The target was FabG, a bacterial 3-oxoacyl-[acyl-carrier-protein] reductase of fatty acid synthesis. The site was a helix and its neighbouring strand, approached by a 115-residue nanobody. All structures and binding outcomes here were computed from models of the complex, not measured.

Target sequence: MTTANKTALVTGASRGIGRAIAERLARDGFTVVVNYAGNKASADETVLAIKNNGGNAVAIQADVSSESDVTRLFAEAKAIHNQLDVVVHSAGIMPMVKITPAGLAEFDKIISTNLRGAFMVLANAAESLQEGGRIIALSTSVIAKSFPAYGPYIASKAGVEGLVHVLANELRGRNITVNAVAPGPTGTDLFPER

Starting nanobody: QVQLVESGGGLVQAGGSLRLSCAASGFTVSNYYMAWYRQAPGKEREWVAAIEQNKGTTKYADSVKGRFTISRDNAKNTVYLQMNSLKPEDTAVYYCYVLSLEQYWGQGTQVTVSA

The predicted pose of the binder on its target:
Amino acid sequence: MTTANKTALVTGASRGIGRAIAERLARDGFTVVVNYAGNKASADETVLAIKNNGGNAVAIQADVSSESDVTRLFAEAKAIHNQLDVVVHSAGIMPMVKITPAGLAEFDKIISTNLRGAFMVLANAAESLQEGGRIIALSTSVIAKSFPAYGPYIASKAGVEGLVHVLANELRGRNITVNAVAPGPTGTDLFPER
Amino acid sequence: QVQLVESGGGLVQAGGSLRLSCAASGFTVSNYYMAWYRQAPGKEREWVAAIEQNKGTTKYADSVKGRFTISRDNAKNTVYLQMNSLKPEDTAVYYCYVLSLEQYWGQGTQVTVSA
């Protein structure tokens, strides 16, 4: 209700948990930037679903592994209402990769997207957010499971948790919160009802 | 209704300069994020430069920093892209862009940089 002119950015919001979070933020009154990398049609479906429920959203293409894309994404997200209030970093990949020398190229892709991308999103969020803003990065409960072929994925998400803890301390005094959250069956666990 | 009309494209030798104009109607340019994008044949459209609403803070892609300057003239409701030290890889169709709850694009103007 009192969230008029507030903006939320959800990375990786065209499908899955990112979409569910985008839809919940829109129901809470945020104008939602639905970020997607390659699937415009899915992102447009998310935007349409939000608008059909009386919300506001815009789809903005950006690859979080690209520094220039992330810079542009944040500039455009902030431009919607001349402020940015919530960032949810949901974008990521999870290819199955065993720890062998042959897996190095796929390891690099996972690190580039999941860890380097998270660093760039977190850094830009810290620079762009209003006082009272929130930064949420999605983690995974799989970190503790040590499943075969999850090595690079687990490493990337453990790294994201490390970045989140440090950034939360670096932003102390600016009234901005930073959390890593392993979501439940739906993304709505991230925004409990009051 | 929002309209964006680009002009100023053309053929220029490497090392030369061009100034693109984007005449806007249906909105006030200083109230919105405005940008230039470009698209070379067979490539995806890429962001080049932007000017933010109100204060007019500018941002640039790494490939054009120091060579291109985005600006606006509020009295003419026009956004410019000054392109200096042009290179063959700057050859593309250049599009003006405005962002609100909707995304609007101009028709584009061709820039061709010969070796």
């Amino acid at each position: 209700m009192t969230t008029a002119n507030k903006t939320a950015l959800v990375t990786g919001a065209s499908r899955g948990i990112g979409r569910a979070i985008a839809e919940r933020l829109a129901r809470d009154g945020f104008t939602v930037v639905v970020n997607y990398a390659g699937n415009k049609a899915s992102a447009d479906e998310t935007v349409l679903a939000i608008k059909n429920n009386g919300g506001n959203a815009v789809a903005i293409q950006a690859d979080v592994s690209s520094e220039s894309d992330v810079t542009r994404l944040f500039a455009e997200a902030k431009a919607i209402h001349n402020q940015l209030d919530v960032v949810v970093h949901s974008a990521g990949i999870m290819p199955m990769v065993k720890i062998t020398p042959a897996g190095l190229a796929e390891f690099d892709k996972i690190i580039s997207t999941n860890l380097r991308g998270a660093f760039m999103v977190l850094a830009n969020a810290a620079e762009s957010l209003q006082e009272g803003g929130r930064i949420i990065a999605l983690s995974t409960s799989v970190i503790a499971k040590s499943f075969p072929a999850y090595g690079p994925y687990i490493a990337s998400k453990a790294g994201v948790e490390g970045l989140v803890h440090v950034l939360a301390n670096e932003l102390r005094g600016r009234n901005i919160t930073v959390n890593a959250v392993a979501p439940g069956p739906t993304g709505t666990d991230l925004f409990p009802e009051r | 209704q929002v309209q964006l009309v680009e002009s100023g494209g053309g053929l220029v030798q490497a090392g030369g300069s061009l100034r693109l104009s984007c005449a806007a109607s249906g909105f006030t340019v200083s109230n919105y994020y405005m940008a230039w994008y470009r698209q070379a044949p067979g490539k995806e459209r890429e962001w080049v430069a932007a000017i933010e609403q109100n204060k007019g803070t500018t941002k640039y892609a790494d490939s054009v920093k120091g060579r291109f300057t985005i600006s606006r003239d509020n009295a003419k409701n026009t956004v410019y892209l000054q392109m200096n030290s042009l290179k063959p890889e700057d050859t593309a169709v250049y599009y003006c862009y405005v962002l609100s709850l909707e995304q609007y694009w101009g028709q584009g103007t061709q820039v061709t940089v010969s070796a």

Numbering is sequential along each chain, not by an antibody scheme. The target helix presented charged Arg72 and Glu76 alongside nonpolar Ala75, Ala79 and Ile80, while the strand offered Val58 and the backbone of Ala59.

## Mutant 1: Y33W/N54L/S100L

The binder's Tyr33, in CDR1, rested on target Ala75, Glu76 and Ala79. Its Asn54 (CDR2) and Ser100 (CDR3) grazed target Asn82 and Ile80, respectively. Given Y33W/N54L/S100L, the mutant was expected to fall far short of the starting design in binding. No reliable pose emerged. Tryptophan may have crowded the helix, but its effect was not isolated.

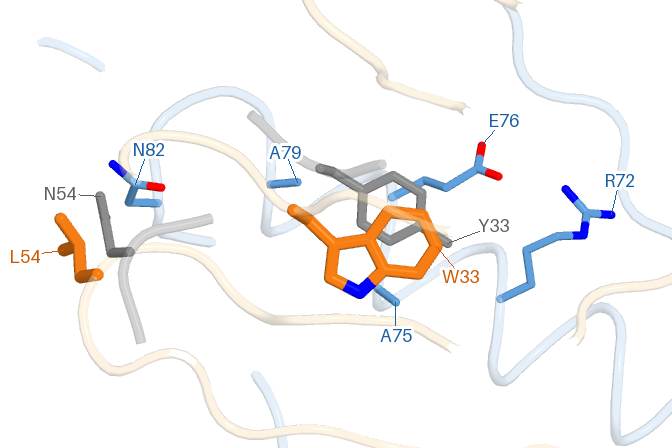
Y33W and N54L, with old side chains gray, new ones orange, and target residues including Ala75, Glu76 and Asn82 blue. In every panel, a dashed line is a polar contact in that particular model; the discussion ignores those that don't recur across predictions.

## Mutant 2: Y97P/L99A

In CDR3, Tyr97 and Leu99 both lay against target Glu76, and the leucine also reached target Ile80. With Y97P/L99A engineered in, the nanobody was predicted to be a much looser partner. Its placement became uncertain, perhaps because proline removed an aromatic ring and strained the loop's base.

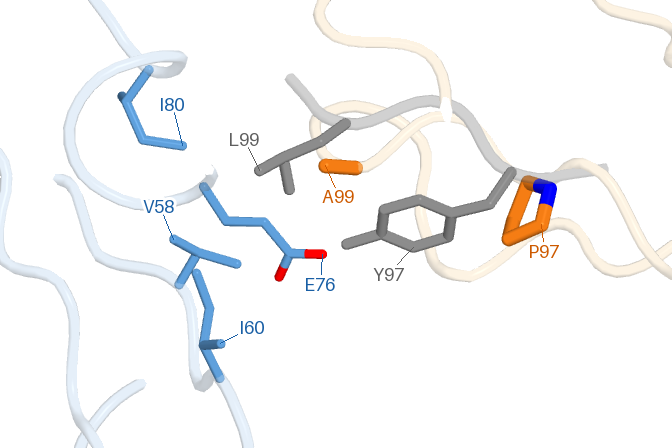
Y97P/L99A overlaid on the earlier pose, near target Glu76 and Ile80.

## Mutant 3: Y33F/E52L

The binder's Tyr33 lay across the target helix, while Glu52 in CDR2 only brushed target Ala75. Y33F/E52L was a predicted winner for binding and became the best design so far.

Phe33 kept target Ala75 and Glu76, and Leu52 settled against that alanine. Elsewhere, binder Tyr97 gained a hydrogen bond to target Glu76 and framework Trp47 reached target Ser68, although binder Gln53 lost its hydrogen bond to the target's Ala79 backbone. Less polar side chains may have helped reseat the binder, but neither mutation could be credited alone.

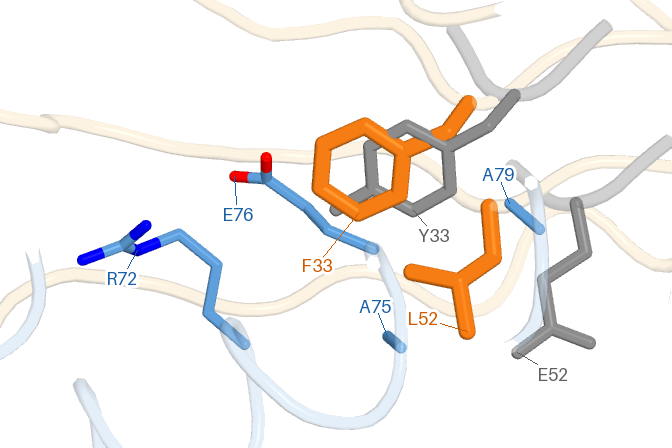
Y33F/E52L beside target Arg72, Ala75, Glu76 and Ala79.

## Mutant 4: Y97R

Consider Y97R, which replaced the CDR3 tyrosine that both touched and hydrogen-bonded to target Glu76. It sharply worsened predicted binding, leaving no dependable pose. Arginine can pair with glutamate, but its flexible chain apparently could not stand in for a rigid ring carrying a hydroxyl.

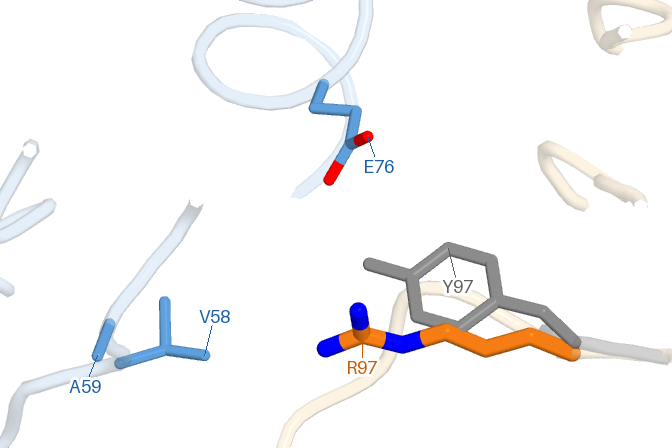
Y97R overlaid on the earlier pose, near target Val58, Ala59 and Glu76.

## Mutant 5: Y97F/L101A

In CDR3, Tyr97 bonded to target Glu76, while Leu101 skimmed target Val58, Ile80 and His81. Given Y97F/L101A, binding was expected to fall far below that of the best design so far. The complex could not be modelled reliably. Loss of the tyrosine hydroxyl was a plausible cause, though shortening the leucine could have contributed.

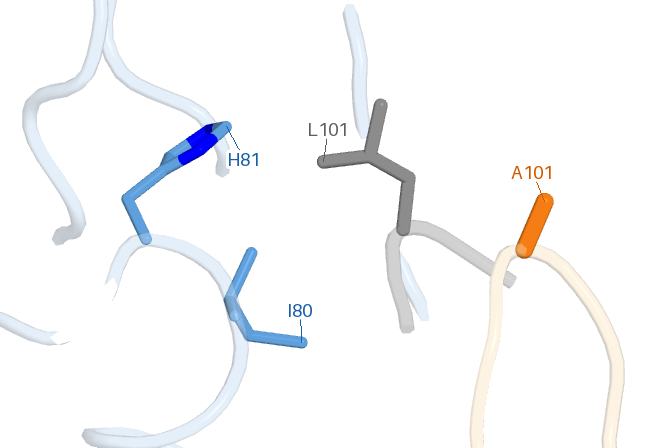
L101A beside target Ile80 and His81.

## Mutant 6: L52I/K59P/Y97Q/L101Y

In CDR2, Leu52 touched target Ala75, and Lys59 touched target Thr71 and Ala75. In CDR3, Tyr97 held target Glu76 and Leu101 made only glancing contacts. With L52I/K59P/Y97Q/L101Y built in, the target was predicted to find the nanobody a far looser partner. No clear pose remained. Backbone distortion by proline and loss of the tyrosine were both suspects.

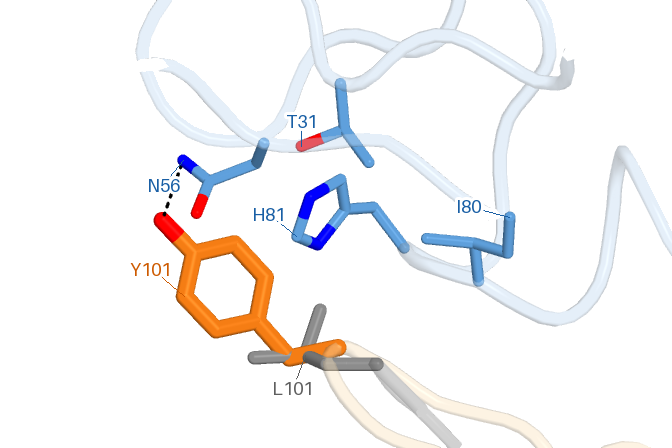
L101Y beside target Thr31, Asn56, Ile80 and His81.

## Mutant 7: L52E/Q53N/K59N/L101Q

The binder's Leu52, Gln53 and Lys59 together covered target Thr71, Ala75 and Ala79, while its Leu101 sat at the interface's edge. L52E/Q53N/K59N/L101Q came out a winner in modelled binding and was carried forward.

Binder Asn59 hydrogen-bonded to the target's Ser68 backbone and touched its Thr71, while binder Gln101 leaned on target His81. The restored Glu52 still met target Ala75, and the shorter Asn53 only grazed target Ala79 and Asn82. The new contacts may have supplied the gain, and leucine at 52 was evidently dispensable.

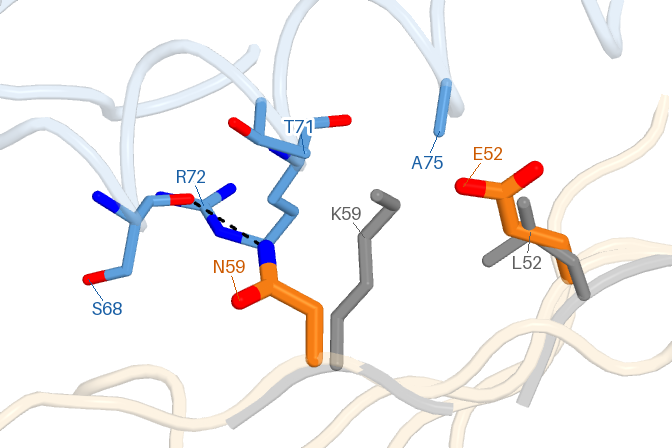
K59N and L52E beside target Ser68, Thr71, Arg72 and Ala75.

## Mutant 8: F33I

Consider F33I, which exchanged the CDR1 ring lying on target Ala75 and Glu76 for a branched side chain. Predicted binding dropped steeply, with no convincing pose. Hydrophobicity alone seemed insufficient here, perhaps because a flat ring fitted the helix surface better.

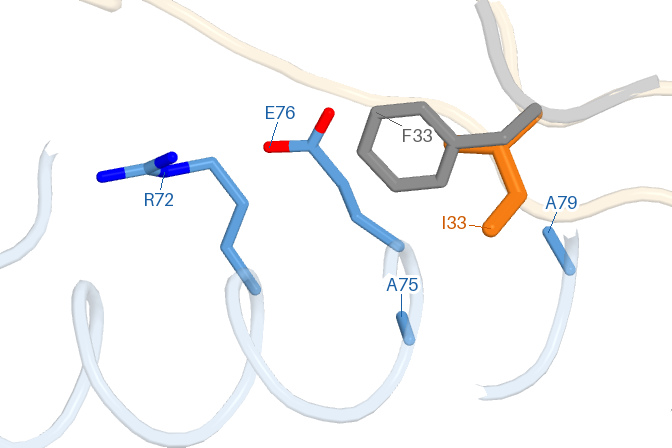
F33I overlaid on the earlier pose, near target Ala75 and Glu76.

## Mutant 9: F33Q/Q101R/Q103R

Binder Phe33 sat on the helix and binder Gln101 on target His81. Gln103, in CDR3, touched target Val58 and hydrogen-bonded to the adjacent Ala59 backbone. Given F33Q/Q101R/Q103R, the mutant was expected to bind far more weakly than the best design so far. It found no trustworthy pose, possibly because helix and strand contacts were disturbed together.

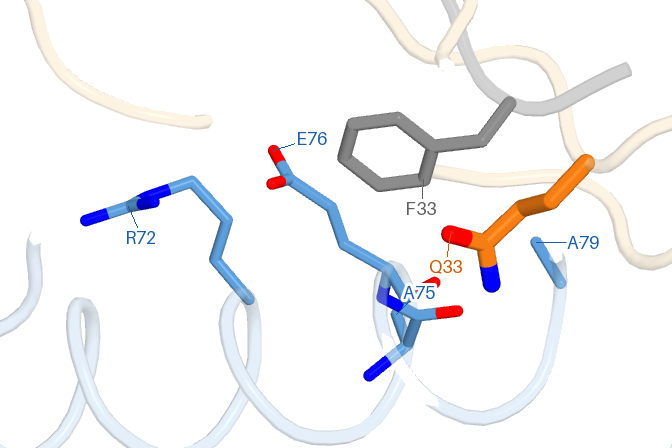
F33Q beside target Arg72, Ala75, Glu76 and Ala79.

## Mutant 10: L99S

Leu99 in CDR3 pressed against target Glu76 and Ile80. With L99S engineered in, the nanobody was predicted to be a tighter partner and became the best design so far.

Ser99 gave up target Ile80 but stayed against target Glu76 and hydrogen-bonded to it, as binder Tyr97 already did. Covering a carboxylate with a nonpolar side chain displaces water without replacing its hydrogen bonds. A small hydroxyl donor probably eased that cost.

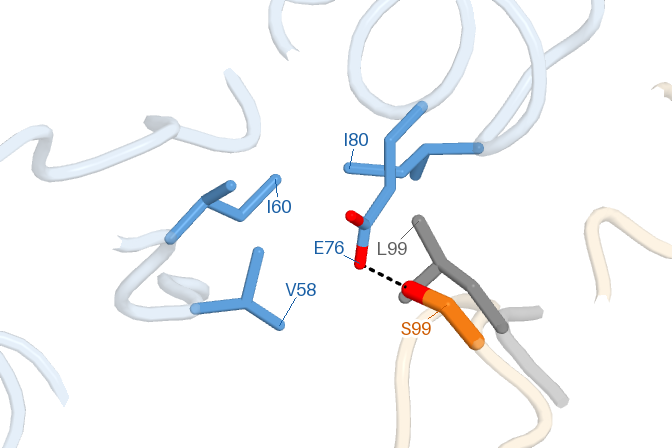
L99S beside target Val58, Ile60, Glu76 and Ile80.

## Mutant 11: F33D/S100G

Binder Phe33 now touched target Arg72, Ala75 and Glu76, while binder Ser100 brushed target Val58 and Ile80. F33D/S100G was a heavy loser in predicted binding and yielded no reliable pose. Aspartate may have been repelled by target Glu76, and glycine may have loosened CDR3.

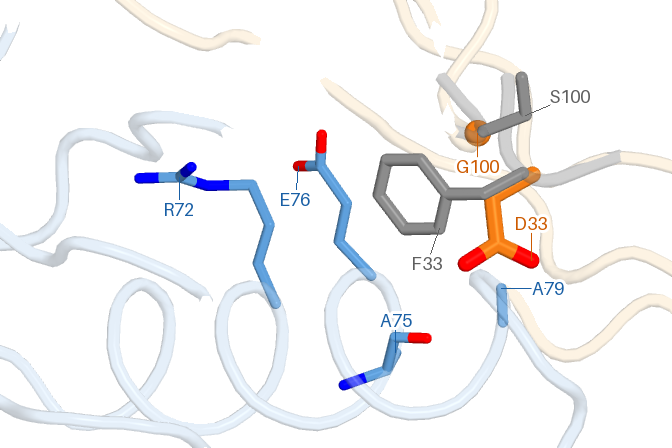
F33D/S100G overlaid on the earlier pose, with target Arg72, Ala75 and Glu76.

## Mutant 12: F33Y

Consider F33Y, which returned the original hydroxyl to the CDR1 ring on target Arg72, Ala75 and Glu76. It greatly worsened computed binding and left the pose uncertain. The starting design had accommodated tyrosine, so the contacts did not readily explain this. The intervening mutations may have changed what the position could accept.

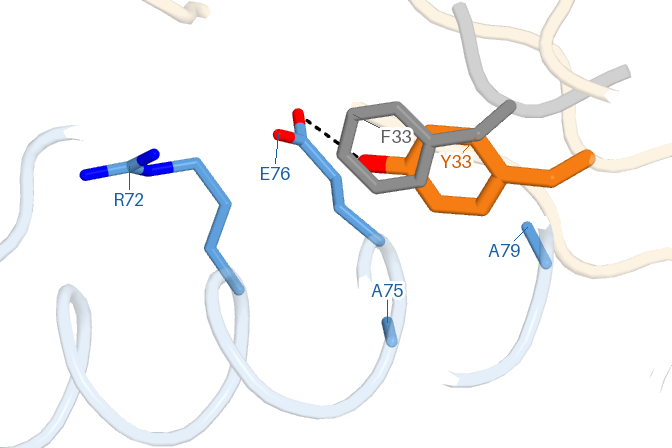
F33Y beside target Arg72, Ala75, Glu76 and Ala79.

## Mutant 13: F33S/N53I/Q101F

The binder's Phe33 covered the helix, its Asn53 by now hydrogen-bonded to target Asn82, and its Gln101 touched target His81. Given F33S/N53I/Q101F, binding was expected to fall well short of the best design so far. No credible complex formed, plausibly because both the CDR1 ring and a hydrogen-bonding amide were gone.

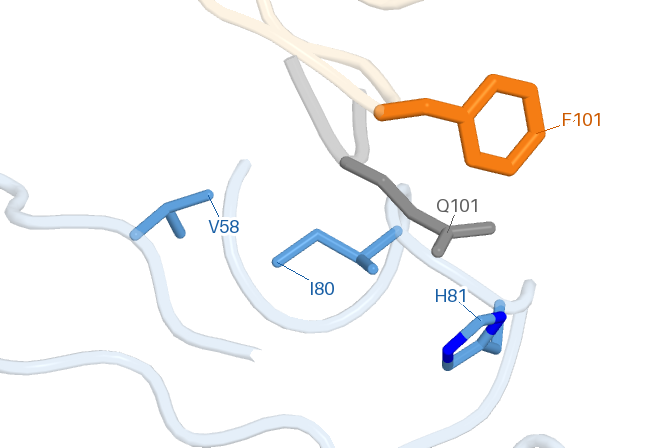
Q101F overlaid on the earlier pose, near target Val58, Ile80 and His81.

## Mutant 14: Y97V

Binder Tyr97 still lay against target Glu76 and hydrogen-bonded to it. With Y97V introduced, the nanobody was modelled as a much looser partner, without a settled pose. Valine has neither the reach nor the hydroxyl of tyrosine, which probably explained the loss.

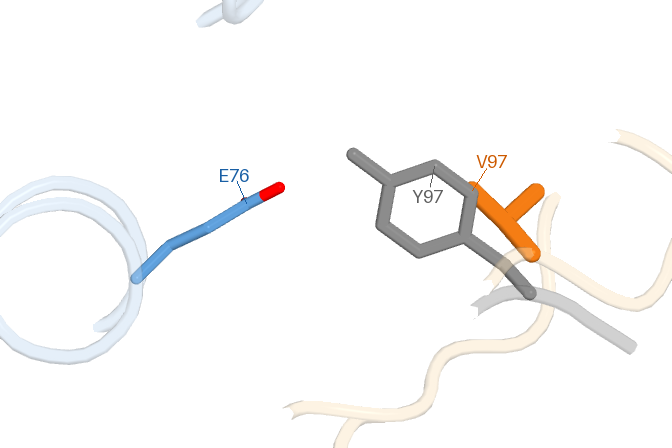
Y97V beside target Glu76.

## Mutant 15: N53Y

Asn53 in CDR2 made a hydrogen bond to target Asn82, just past the helix. N53Y was a loser for predicted binding, though less severely than the earlier losses. Tyr53 rested on target Ala79 and Asn82 without that bond, suggesting that extra packing did not repay the lost polar contact.

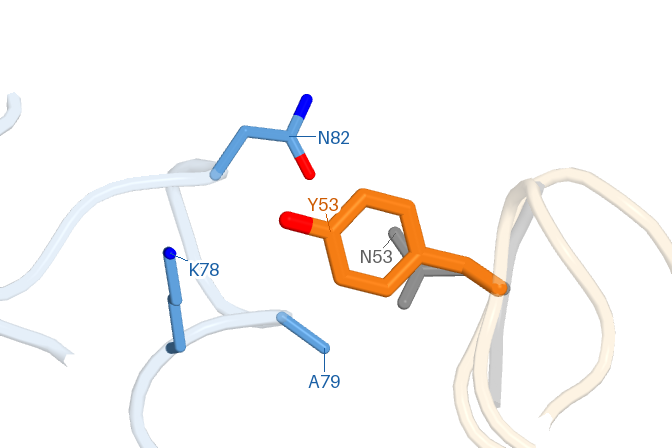
N53Y beside target Lys78, Ala79 and Asn82.

## Mutant 16: T57S/N59F/Q101L

Consider T57S/N59F/Q101L. In CDR2, Thr57 had no lasting target contact, while Asn59 touched target Thr71 and bonded to the target's Ser68 backbone. In CDR3, Gln101 met target His81. The combination improved predicted binding and was carried forward.

Binder Phe59 gave up the backbone bond but spread over target Thr71, Arg72 and Ala75, and the restored Leu101 met target Ile80. Ser57 still made no steady contact. Framework Asp62 gained a hydrogen bond to target Ser68, while binder Glu52 left target Ala75. Broader nonpolar packing at both ends of the site likely helped, though the mutations were not tested separately.

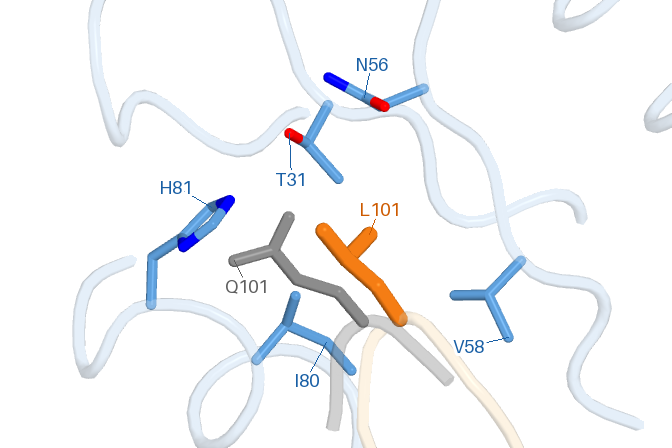
Q101L beside target Val58, Ile80 and His81.

## Mutant 17: S99K/Q103E

Binder Ser99 bonded to target Glu76, and binder Gln103 held the target strand at Val58 and Ala59. Given S99K/Q103E, the mutant was expected to fall far short of the best design so far in binding.

Lys99 formed no salt bridge with target Glu76 and instead took over the strand contacts, while Glu103 made no lasting contact. Binder Tyr97 and Leu101 also lost their packing against target Glu76 and Ile80, respectively. The long lysine may have unsettled CDR3, and glutamate cannot donate a hydrogen bond as glutamine can.

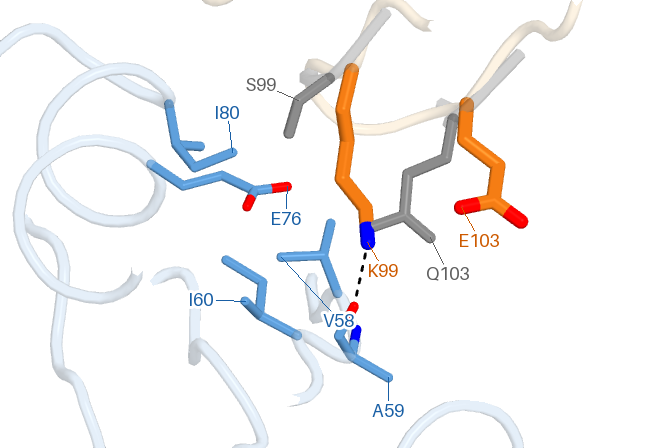
S99K/Q103E beside target Val58, Ala59, Glu76 and Ile80.

## What the target wants

Mutant 16 was the best overall, with a confidently modelled interface and far better predicted binding than the start. Its net mutations were Y33F/Q53N/T57S/K59F/L99S.

Final nanobody: QVQLVESGGGLVQAGGSLRLSCAASGFTVSNYFMAWYRQAPGKEREWVAAIENNKGSTFYADSVKGRFTISRDNAKNTVYLQMNSLKPEDTAVYYCYVSSLEQYWGQGTQVTVSA

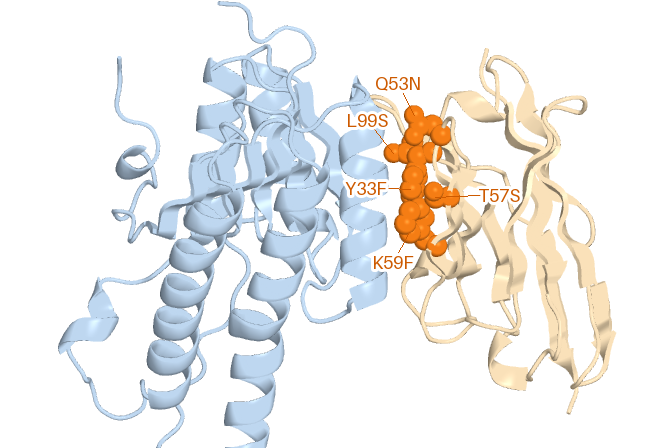
The final complex, with the target pale blue, the binder pale orange and side chains that differ from the start as orange spheres.

The predictions favored neutral hydroxyl donors around target Glu76, supplied by binder Tyr97 and Ser99, and aromatic rings along the helix near target Arg72, supplied by binder Phe33, Trp47 and Phe59. At the edges, they favored binder Leu101 against target Ile80 and hydrogen bonds from binder Asn53, Asp62 and Gln103 to target Asn82, Ser68 and the Ala59 backbone, respectively. Single mutations supported the choices at binder positions 33, 53, 97 and 99, while the rest relied on combined mutations or modelled contacts.

The predictions disfavored every mutant that replaced binder Phe33 or Tyr97, even with a close relative. They also went against bulk at position 53 and, within combined mutants, against prolines at 59 or 97 and charges at 99 or 103.